Biochemist: The target is a STAS/SEC14 domain-containing protein from Methanofollis.

Target sequence: MIEKLDQSEGKVVGYRVSGRLTAADYDRIFADAGGVIGEYGAIRMLCDMEEFQGVELAALWEDFEFGIKYGRSVERLAIVGDAAWEKWIARLAVPLYAHEGRYFPESERDAAWVWLREGTG

Starting binder: SLEELIDKISKMFEKGVKKLLKEGESLDFVIKFAARFLIVSFLVVRSYVKEKIKDLDEEEEEEISIKIFILLAKRFSKIFKRVVKEHKKEKKNQ

Here is the predicted structure of the unmutated complex.
């Protein structure tokens, strides 16, 4: 399940990711992120993965398609999590998904928003 | 089964690598594809395993997650090396 966070504003958008991501979930992110990139020329993303359980097999190709179409437009990516495996996998993933990326533990969620908003106004 | 899931993912990976090479994509681009595919495949397989094994503590979950990642990385590396070698051989013969 994907839920857009109320803290989203301008090119800085946040999503809470819970359960197992489906192809429909990826379609929702594609549509929302594509709109933001179209309007602002770039996007900065927070992904809250505290309730994240995984990705279904059917969605595997959707991630690659997003990277082809929008990967150069992701200026900053913040991944918020609380599990050890999330931390190391996020550190491996971040350079593949954005120009700049960071992992934040849940206790530092506010710092993630501050970092994403740097230089935007 | 776990074996069937990993086999299906492996076939998808091989098909993707072959397709990109045939389309003339640079090796750097294909390597990036492989890295992203590995990460998402890890998330798929980990989710499957977590559904099958109950009552794991945090240390056990971490150990299983690392084992899954290494298994997939080894499998994909073997496939990648073979497919790239075959592609270079085909270009040499043209």
């Amino acid at each position: 399940m994907i839920e857009k966070l109320d803290q989203s504003e301008g090119k800085v958008v946040g999503y809470r990711v819970s359960g197992r991501l489906t192809a429909a979930d990826y379609d929702r992110i594609f549509a929302d992120a594509g709109g933001v990139i179209g309007e602002y020329g770039a996007i900065r993303m927070l992904c809250d993965m505290e309730e994240f359980q995984g990705v279904e097999l059917a969605a595997l190709w959707e991630d690659f398609e997003f990277g082809i179409k929008y990967g150069r437009s992701v200026e900053r990516l913040a991944i918020v999590g609380d599990a050890a495996w999330e931390k190391w996998i996020a550190r491996l993933a971040v350079p593949l998904y954005a120009h700049e990326g960071r992992y934040f533990p849940e206790s530092e969620r506010d710092a993630a928003w501050v970092w994403l908003r740097e230089g935007t106004g | 089964s776990l074996e069937e899931l990993i086999d299906k993912i492996s076939k998808m990976f091989e098909k993707g690598v072959k397709k990109l090479l045939k389309e003339g994509e640079s090796l750097d681009f294909v390597i990036k594809f492989a890295a992203r595919f590995l990460i998402v495949s890890f998330l798929v397989v980990r989710s499957y395993v977590k559904e099958k094994i109950k009552d794991l503590d945090e240390e056990e979950e971490e150990e299983i997650s690392i084992k899954i990642f290494i298994l997939l990385a080894k499998r994909f590396s073997k496939i990648f090396k073979r497919v790239v070698k075959e592609h270079k051989k085909e270009k040499k013969n043209q």

Structural biologist: All structures and binding effects here are computed predictions, untested by experiment.

Biochemist: After mutating binder Glu62 to Asp, how well does it bind?

Structural biologist: Probably about as well as before. In helix 3, glutamate touches target Ala84 and hydrogen-bonds to Trp88 and the Trp85 backbone. The shorter aspartate keeps only the Trp88 bond, suggesting the others matter little. The starting design remains our reference, the best so far.

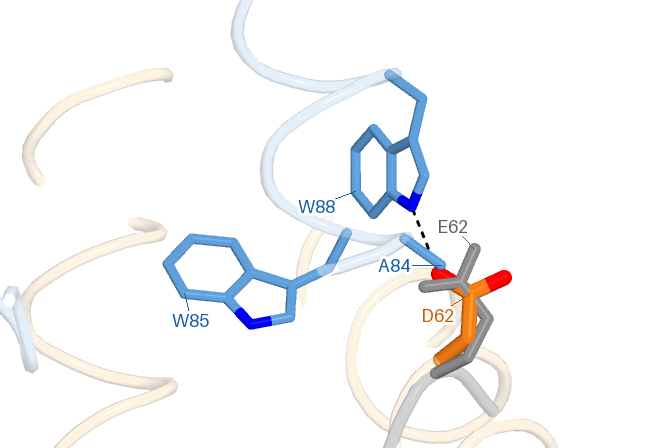
Glu62 to Asp near target Ala84, Trp85 and Trp88, with the old side chain gray, the new orange and target residues blue. These views use one predicted model apiece and draw its polar contacts as dashes; the discussion ignores those that don't recur across predictions.

Biochemist: Does Ile39 to Leu reduce binding?

Structural biologist: Yes, predicted binding falls. This helix 2 residue keeps target Ile89 and Ala93 and adds Leu92, but binder Ser47 loses its hydrogen bond to target Arg20, and binder Ile66 leaves target Trp88. Moving the side chain's branch may shift how the helices sit.

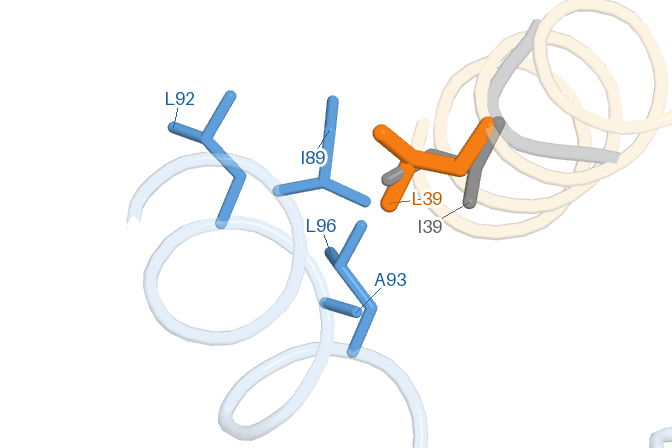
Ile39 to Leu beside target Ile89, Leu92 and Ala93.

Biochemist: Does combining Ile9 to Glu, Phe42 to Tyr and Leu43 to Lys raise, lower or preserve binding?

Structural biologist: It lowers predicted binding sharply. Ile9 in helix 1 meets target Leu57, while Phe42 and Leu43 in helix 2 cover a patch including target Phe52, Trp85 and Trp88. The variant cannot be placed reliably, so its contacts are unknown. Burying charges is a plausible cost, but no mutation is isolated.

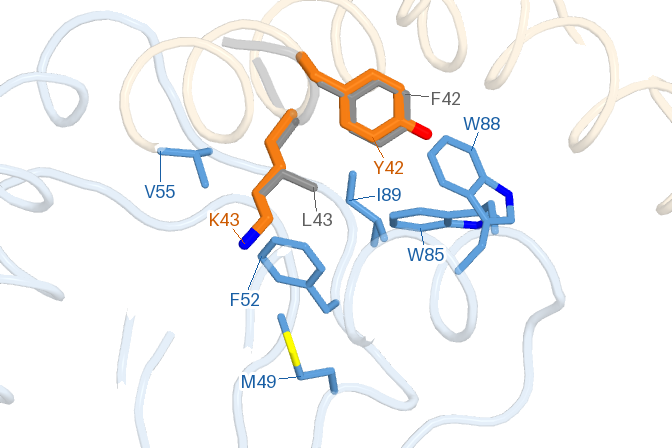
Phe42 to Tyr and Leu43 to Lys, overlaid on the earlier pose, near target Phe52, Trp85 and Trp88.

Biochemist: True or false: Glu62 to Arg would favor binding.

Structural biologist: False; binding would probably be unaffected. Arginine gives up both hydrogen bonds and only grazes target Trp85, while binder Val44 gains target Glu56. Even charge reversal seems tolerated here.

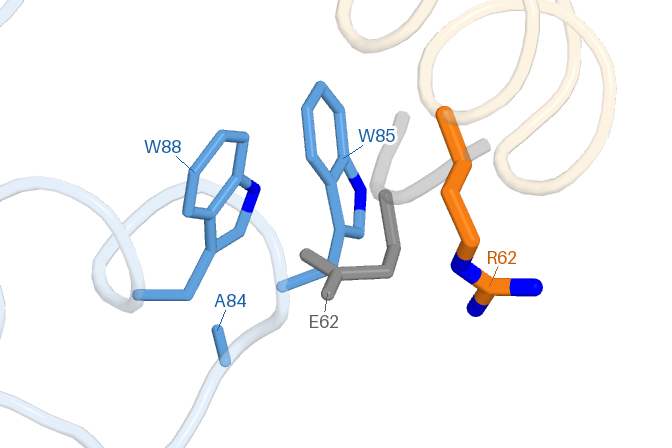
Glu62 to Arg near target Ala84, Trp85 and Trp88.

Biochemist: After Gly16 to Ala, how well does it bind?

Structural biologist: Probably far better. Glycine in helix 1 hardly reaches target Trp61, whereas alanine's methyl rests against both Trp61 and Phe64. Binder Lys15 and Lys19 also settle against those rings, although Glu62 loses its hydrogen bonds. The methyl likely fills a gap, and alanine may also steady the helix. This becomes the reference.

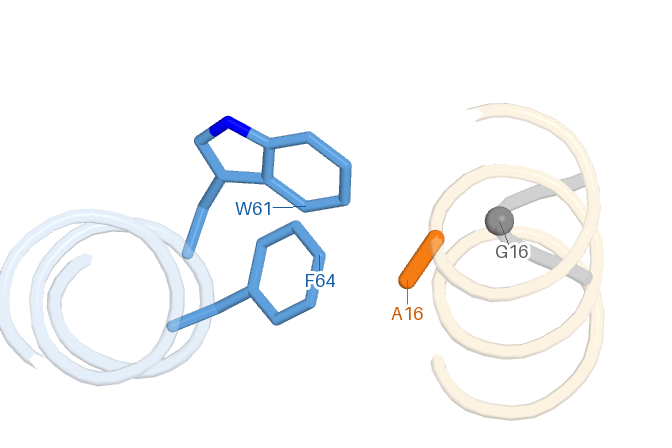
Gly16 to Ala beside target Trp61 and Phe64.

Biochemist: Do Ala35 to Gly, Ser47 to Asp and Phe76 to Leu together reduce binding?

Structural biologist: Yes, greatly, in the prediction. In helix 2, Gly35 nearly loses target Leu96, while Asp47 turns a hydrogen bond with target Arg20 into a salt bridge. Position 76 in helix 3 has no consistent target contact either way. A more flexible helix or looser binder core could be responsible, but this step cannot separate them.

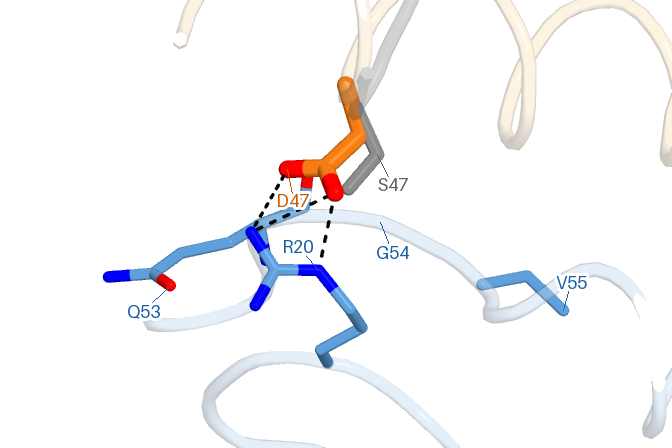
Ser47 to Asp near target Arg20 and Gly54.

Biochemist: Does Glu62 to Asn raise, lower or preserve binding?

Structural biologist: It should preserve it. In this reference, glutamate only brushes target Ala84 and Trp88. Asparagine contacts Ala84 and restores the hydrogen bonds to Trp88 and the Trp85 backbone, perhaps merely replacing bonds to water. The reference stays.

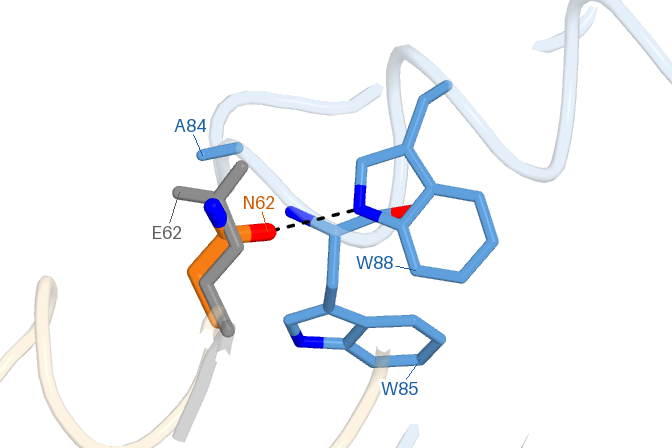
Glu62 to Asn near target Ala84, Trp85 and Trp88.

Biochemist: True or false: Glu51 to Thr would favor binding.

Structural biologist: False; predicted binding stays about level. This helix 2 position loses its salt bridge to target Arg20 with nothing in return, so that pairing appears dispensable.

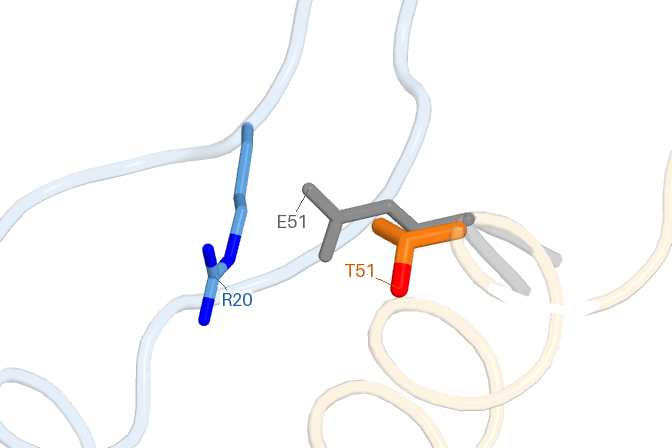
Glu51 to Thr near target Arg20.

Biochemist: After Leu20 to Arg, Ser47 to Gln and Ser65 to Val, how well does it bind?

Structural biologist: Probably far less well. In helix 1, binder Arg20 keeps target Ile68 but loses Phe64. Gln47 trades target Arg20 and Gly54 for Gln53, and Val65 in helix 3 loses serine's faint contact with target Trp85 and Trp88. Binder Lys15 and Lys19 also leave their aromatic partners. Charge at a hydrophobic site is a suspect, though not isolated.

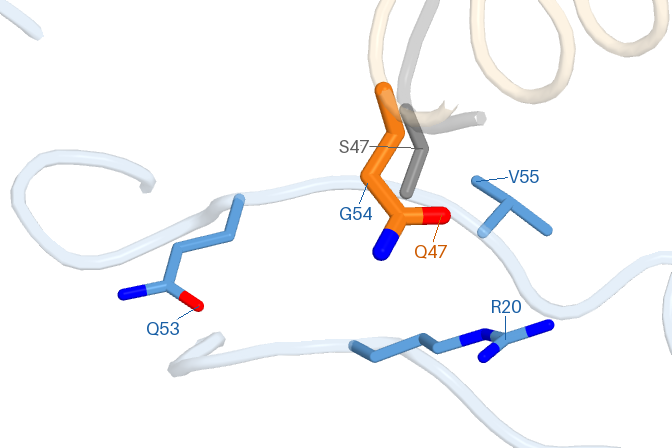
Ser47 to Gln near target Arg20, Gln53 and Gly54.

Biochemist: Does Val40 to Thr reduce binding?

Structural biologist: No, binding is predicted to hold. Similar in shape to valine, threonine keeps this helix 2 site against target Leu60 and Asp63, and adds hydrogen bonds to Asp63 and Tyr97. These may only repay the cost of removing water from its hydroxyl. The reference keeps valine.

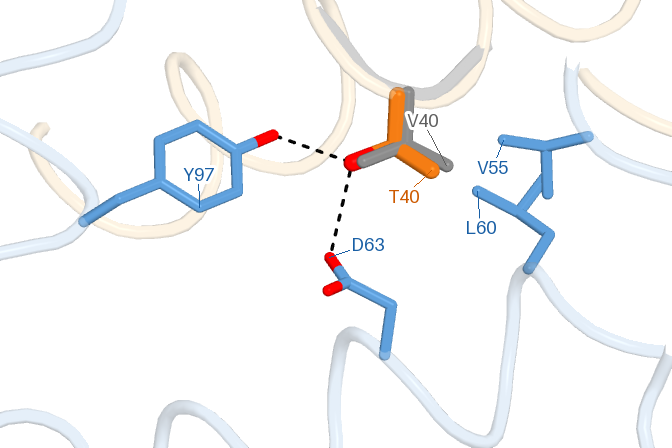
Val40 to Thr beside target Leu60, Asp63 and Tyr97.

Biochemist: Does Leu43 to Asp raise, lower or preserve binding?

Structural biologist: It lowers predicted binding. Aspartate retains target Phe52 and Val55 but loses Trp85, as does binder Phe42. A carboxylate probably suits this hydrophobic patch poorly.

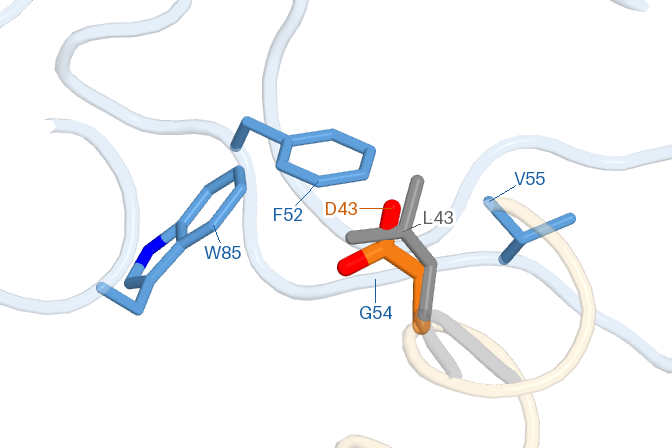
Leu43 to Asp beside target Phe52, Val55 and Trp85.

Biochemist: True or false: Leu43 to Ile would favor binding.

Structural biologist: False; expected binding is about the same. Isoleucine also keeps target Phe52 and Val55 and loses Trp85, while adding Gly54. That suggests aspartate's problem is its charge more than the missing tryptophan contact.

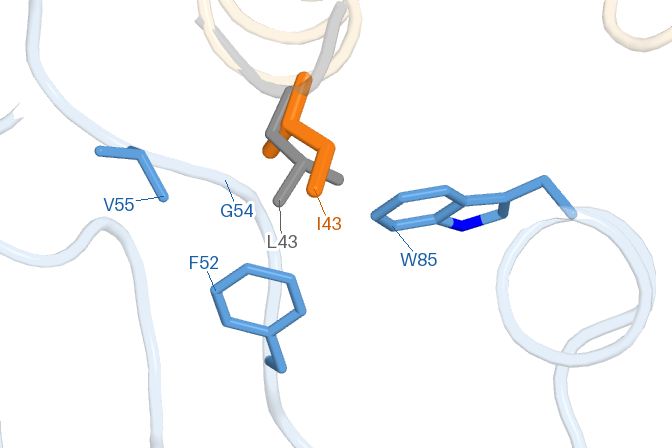
Leu43 to Ile beside target Phe52, Gly54, Val55 and Trp85.

Biochemist: After Leu20 to Trp, how well does it bind?

Structural biologist: Probably much less well. Leucine spans target Phe64 and Ile68, while tryptophan meets only Phe64. Along helix 1, binder Ile9 and Met12 lose target Leu60, and Lys15 loses target Trp61. The bulky ring may pry the helix away, so hydrophobicity alone seems insufficient.

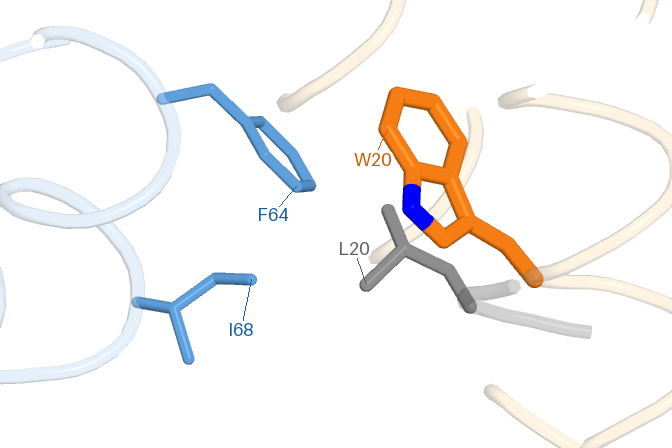
Leu20 to Trp beside target Phe64 and Ile68.

Biochemist: Do Met12 to Gln, Arg36 to Lys and Phe69 to Glu together reduce binding?

Structural biologist: Yes, the predicted drop is large. Gln12 in helix 1 keeps target Trp61 and hydrogen-bonds to its backbone, but loses Leu57 and Leu60. Lys36 in helix 2 keeps target Tyr97 but lacks arginine's salt bridge and hydrogen bond to Asp63, despite having the same charge. Glu69 in helix 3 gives up target Trp88, Ile89 and Leu92. Any of these losses could matter.

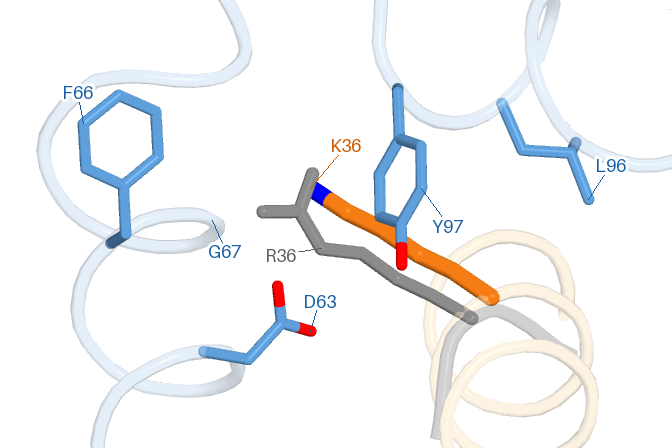
Arg36 to Lys near target Asp63 and Tyr97.

Biochemist: Does combining Phe33 to Met, Val40 to Thr and Lys50 to Val raise, lower or preserve binding?

Structural biologist: It raises predicted binding, and all three helix 2 mutations join the reference. Flexible Met33 covers target Phe64, Gly67 and Ile68, as phenylalanine does. Thr40 again adds hydrogen bonds to target Asp63 and Tyr97, and neither residue at 50 steadily contacts the target. Nearby, binder Phe29 gains target Arg72. Since Thr40 alone is neutral, the gain seems to need at least one of the others, but the contacts do not say which.

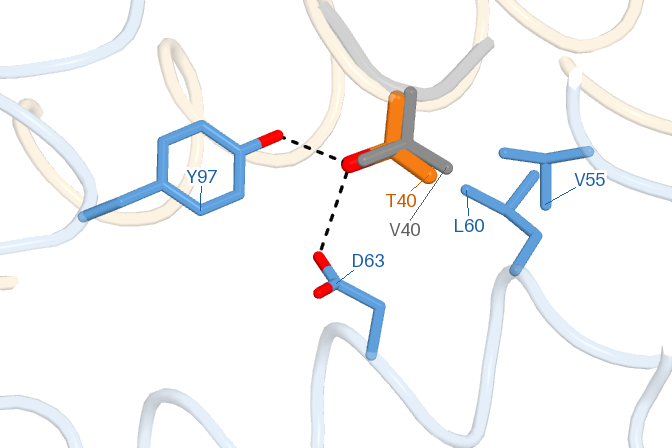
Val40 to Thr near target Leu60, Asp63 and Tyr97.

Biochemist: True or false: Ala16 to Ile, Arg46 to Phe and Glu51 to Ala together would favor binding.

Structural biologist: False; they are predicted to disfavor it strongly. Ile16 still meets target Trp61 and Phe64, Phe46 in helix 2 still meets target Trp85, and Ala51 drops the seemingly dispensable salt bridge. However, binder Lys8, Lys15 and Lys19 lose their packing against the target. Isoleucine may be too large where alanine fits, though Phe46 could also contribute.

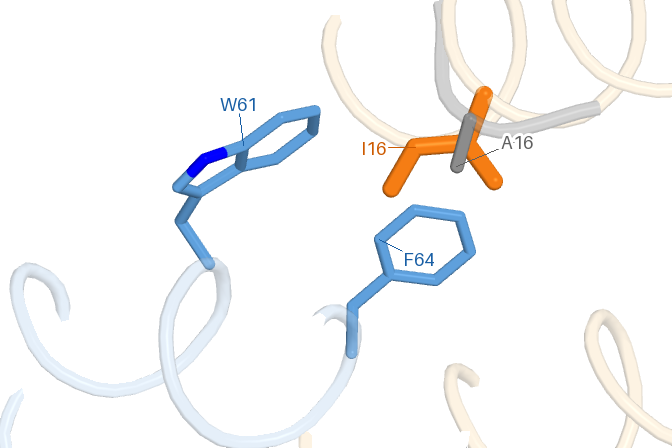
Ala16 to Ile beside target Trp61 and Phe64.

Biochemist: After Ser47 to Asp, Glu62 to Asn and Ile66 to Phe, how well does it bind?

Structural biologist: Probably about as well as the reference, which stays. Asp47 turns simple contact with target Arg20 into a salt bridge, Asn62 adds hydrogen bonds to target Trp88 and the Trp85 backbone, and Phe66 in helix 3 keeps isoleucine's contact with Trp88. Extra polar contacts again bring no evident benefit.

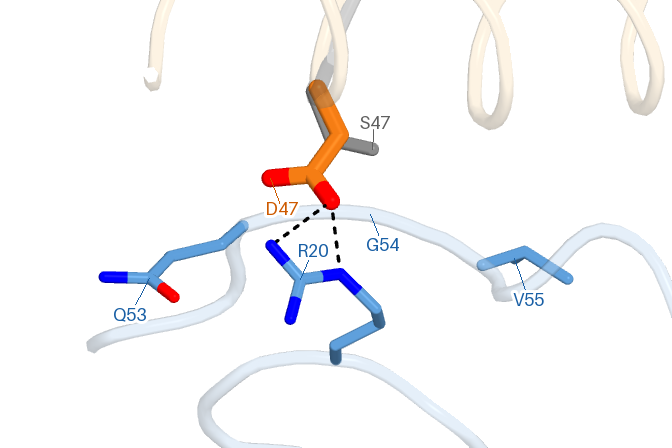
Ser47 to Asp near target Arg20, Gln53 and Gly54.

Biochemist: Does Ile39 to Val reduce binding?

Structural biologist: No, modelled binding holds, and the reference is unchanged. Valine keeps target Ile89 and Tyr97 but loses Ala93. Like isoleucine and unlike leucine, it branches next to the backbone, which may be the shape this site prefers.

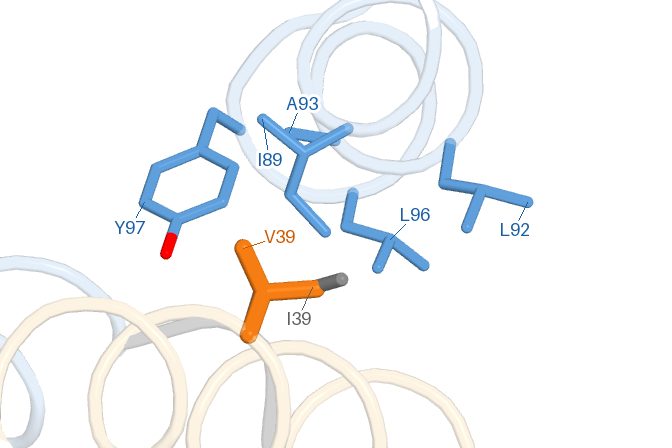
Ile39 to Val beside target Ile89, Ala93 and Tyr97.

Biochemist: Which design is best overall?

Structural biologist: The one carrying Gly16 to Ala, Phe33 to Met, Val40 to Thr and Lys50 to Val. It is predicted to bind far better than the start, with a confidently modelled interface.

Final binder: SLEELIDKISKMFEKAVKKLLKEGESLDFVIKMAARFLITSFLVVRSYVVEKIKDLDEEEEEEISIKIFILLAKRFSKIFKRVVKEHKKEKKNQ

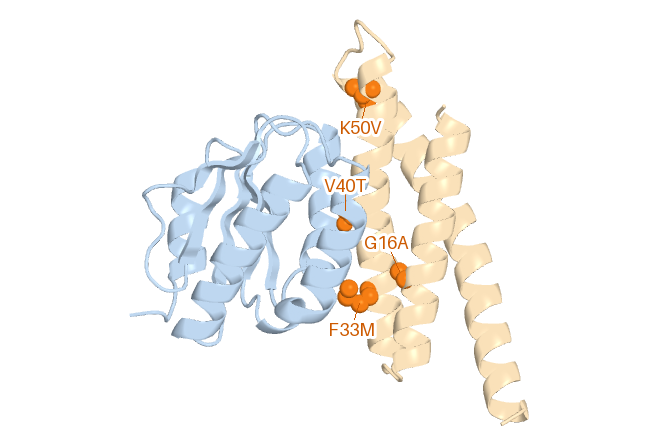
The final complex, with the target pale blue, the binder pale orange and side chains that differ from the start as orange spheres.

Biochemist: What does this target want from a binder?

Structural biologist: The predictions favor closely fitted hydrophobic side chains. Against target Trp61, Phe64 and Ile68, that means alanine at binder position 16 and leucine at 20, with Met33 alongside. Position 39 suits isoleucine or valine, and 43 suits leucine or isoleucine. Binder Ile9 and Met12 cover target Leu60, and Phe42 and Phe69 cover target Trp88 and Ile89, though their individual importance is untested.

Amid this packing, the favored design pairs binder Arg36 and Thr40 with target Asp63 and Tyr97, while polar contacts from binder positions 51 and 62 seem optional. The predictions argue against leucine at 39, extra bulk at 20 and possibly 16, and charges placed on the hydrophobic patches.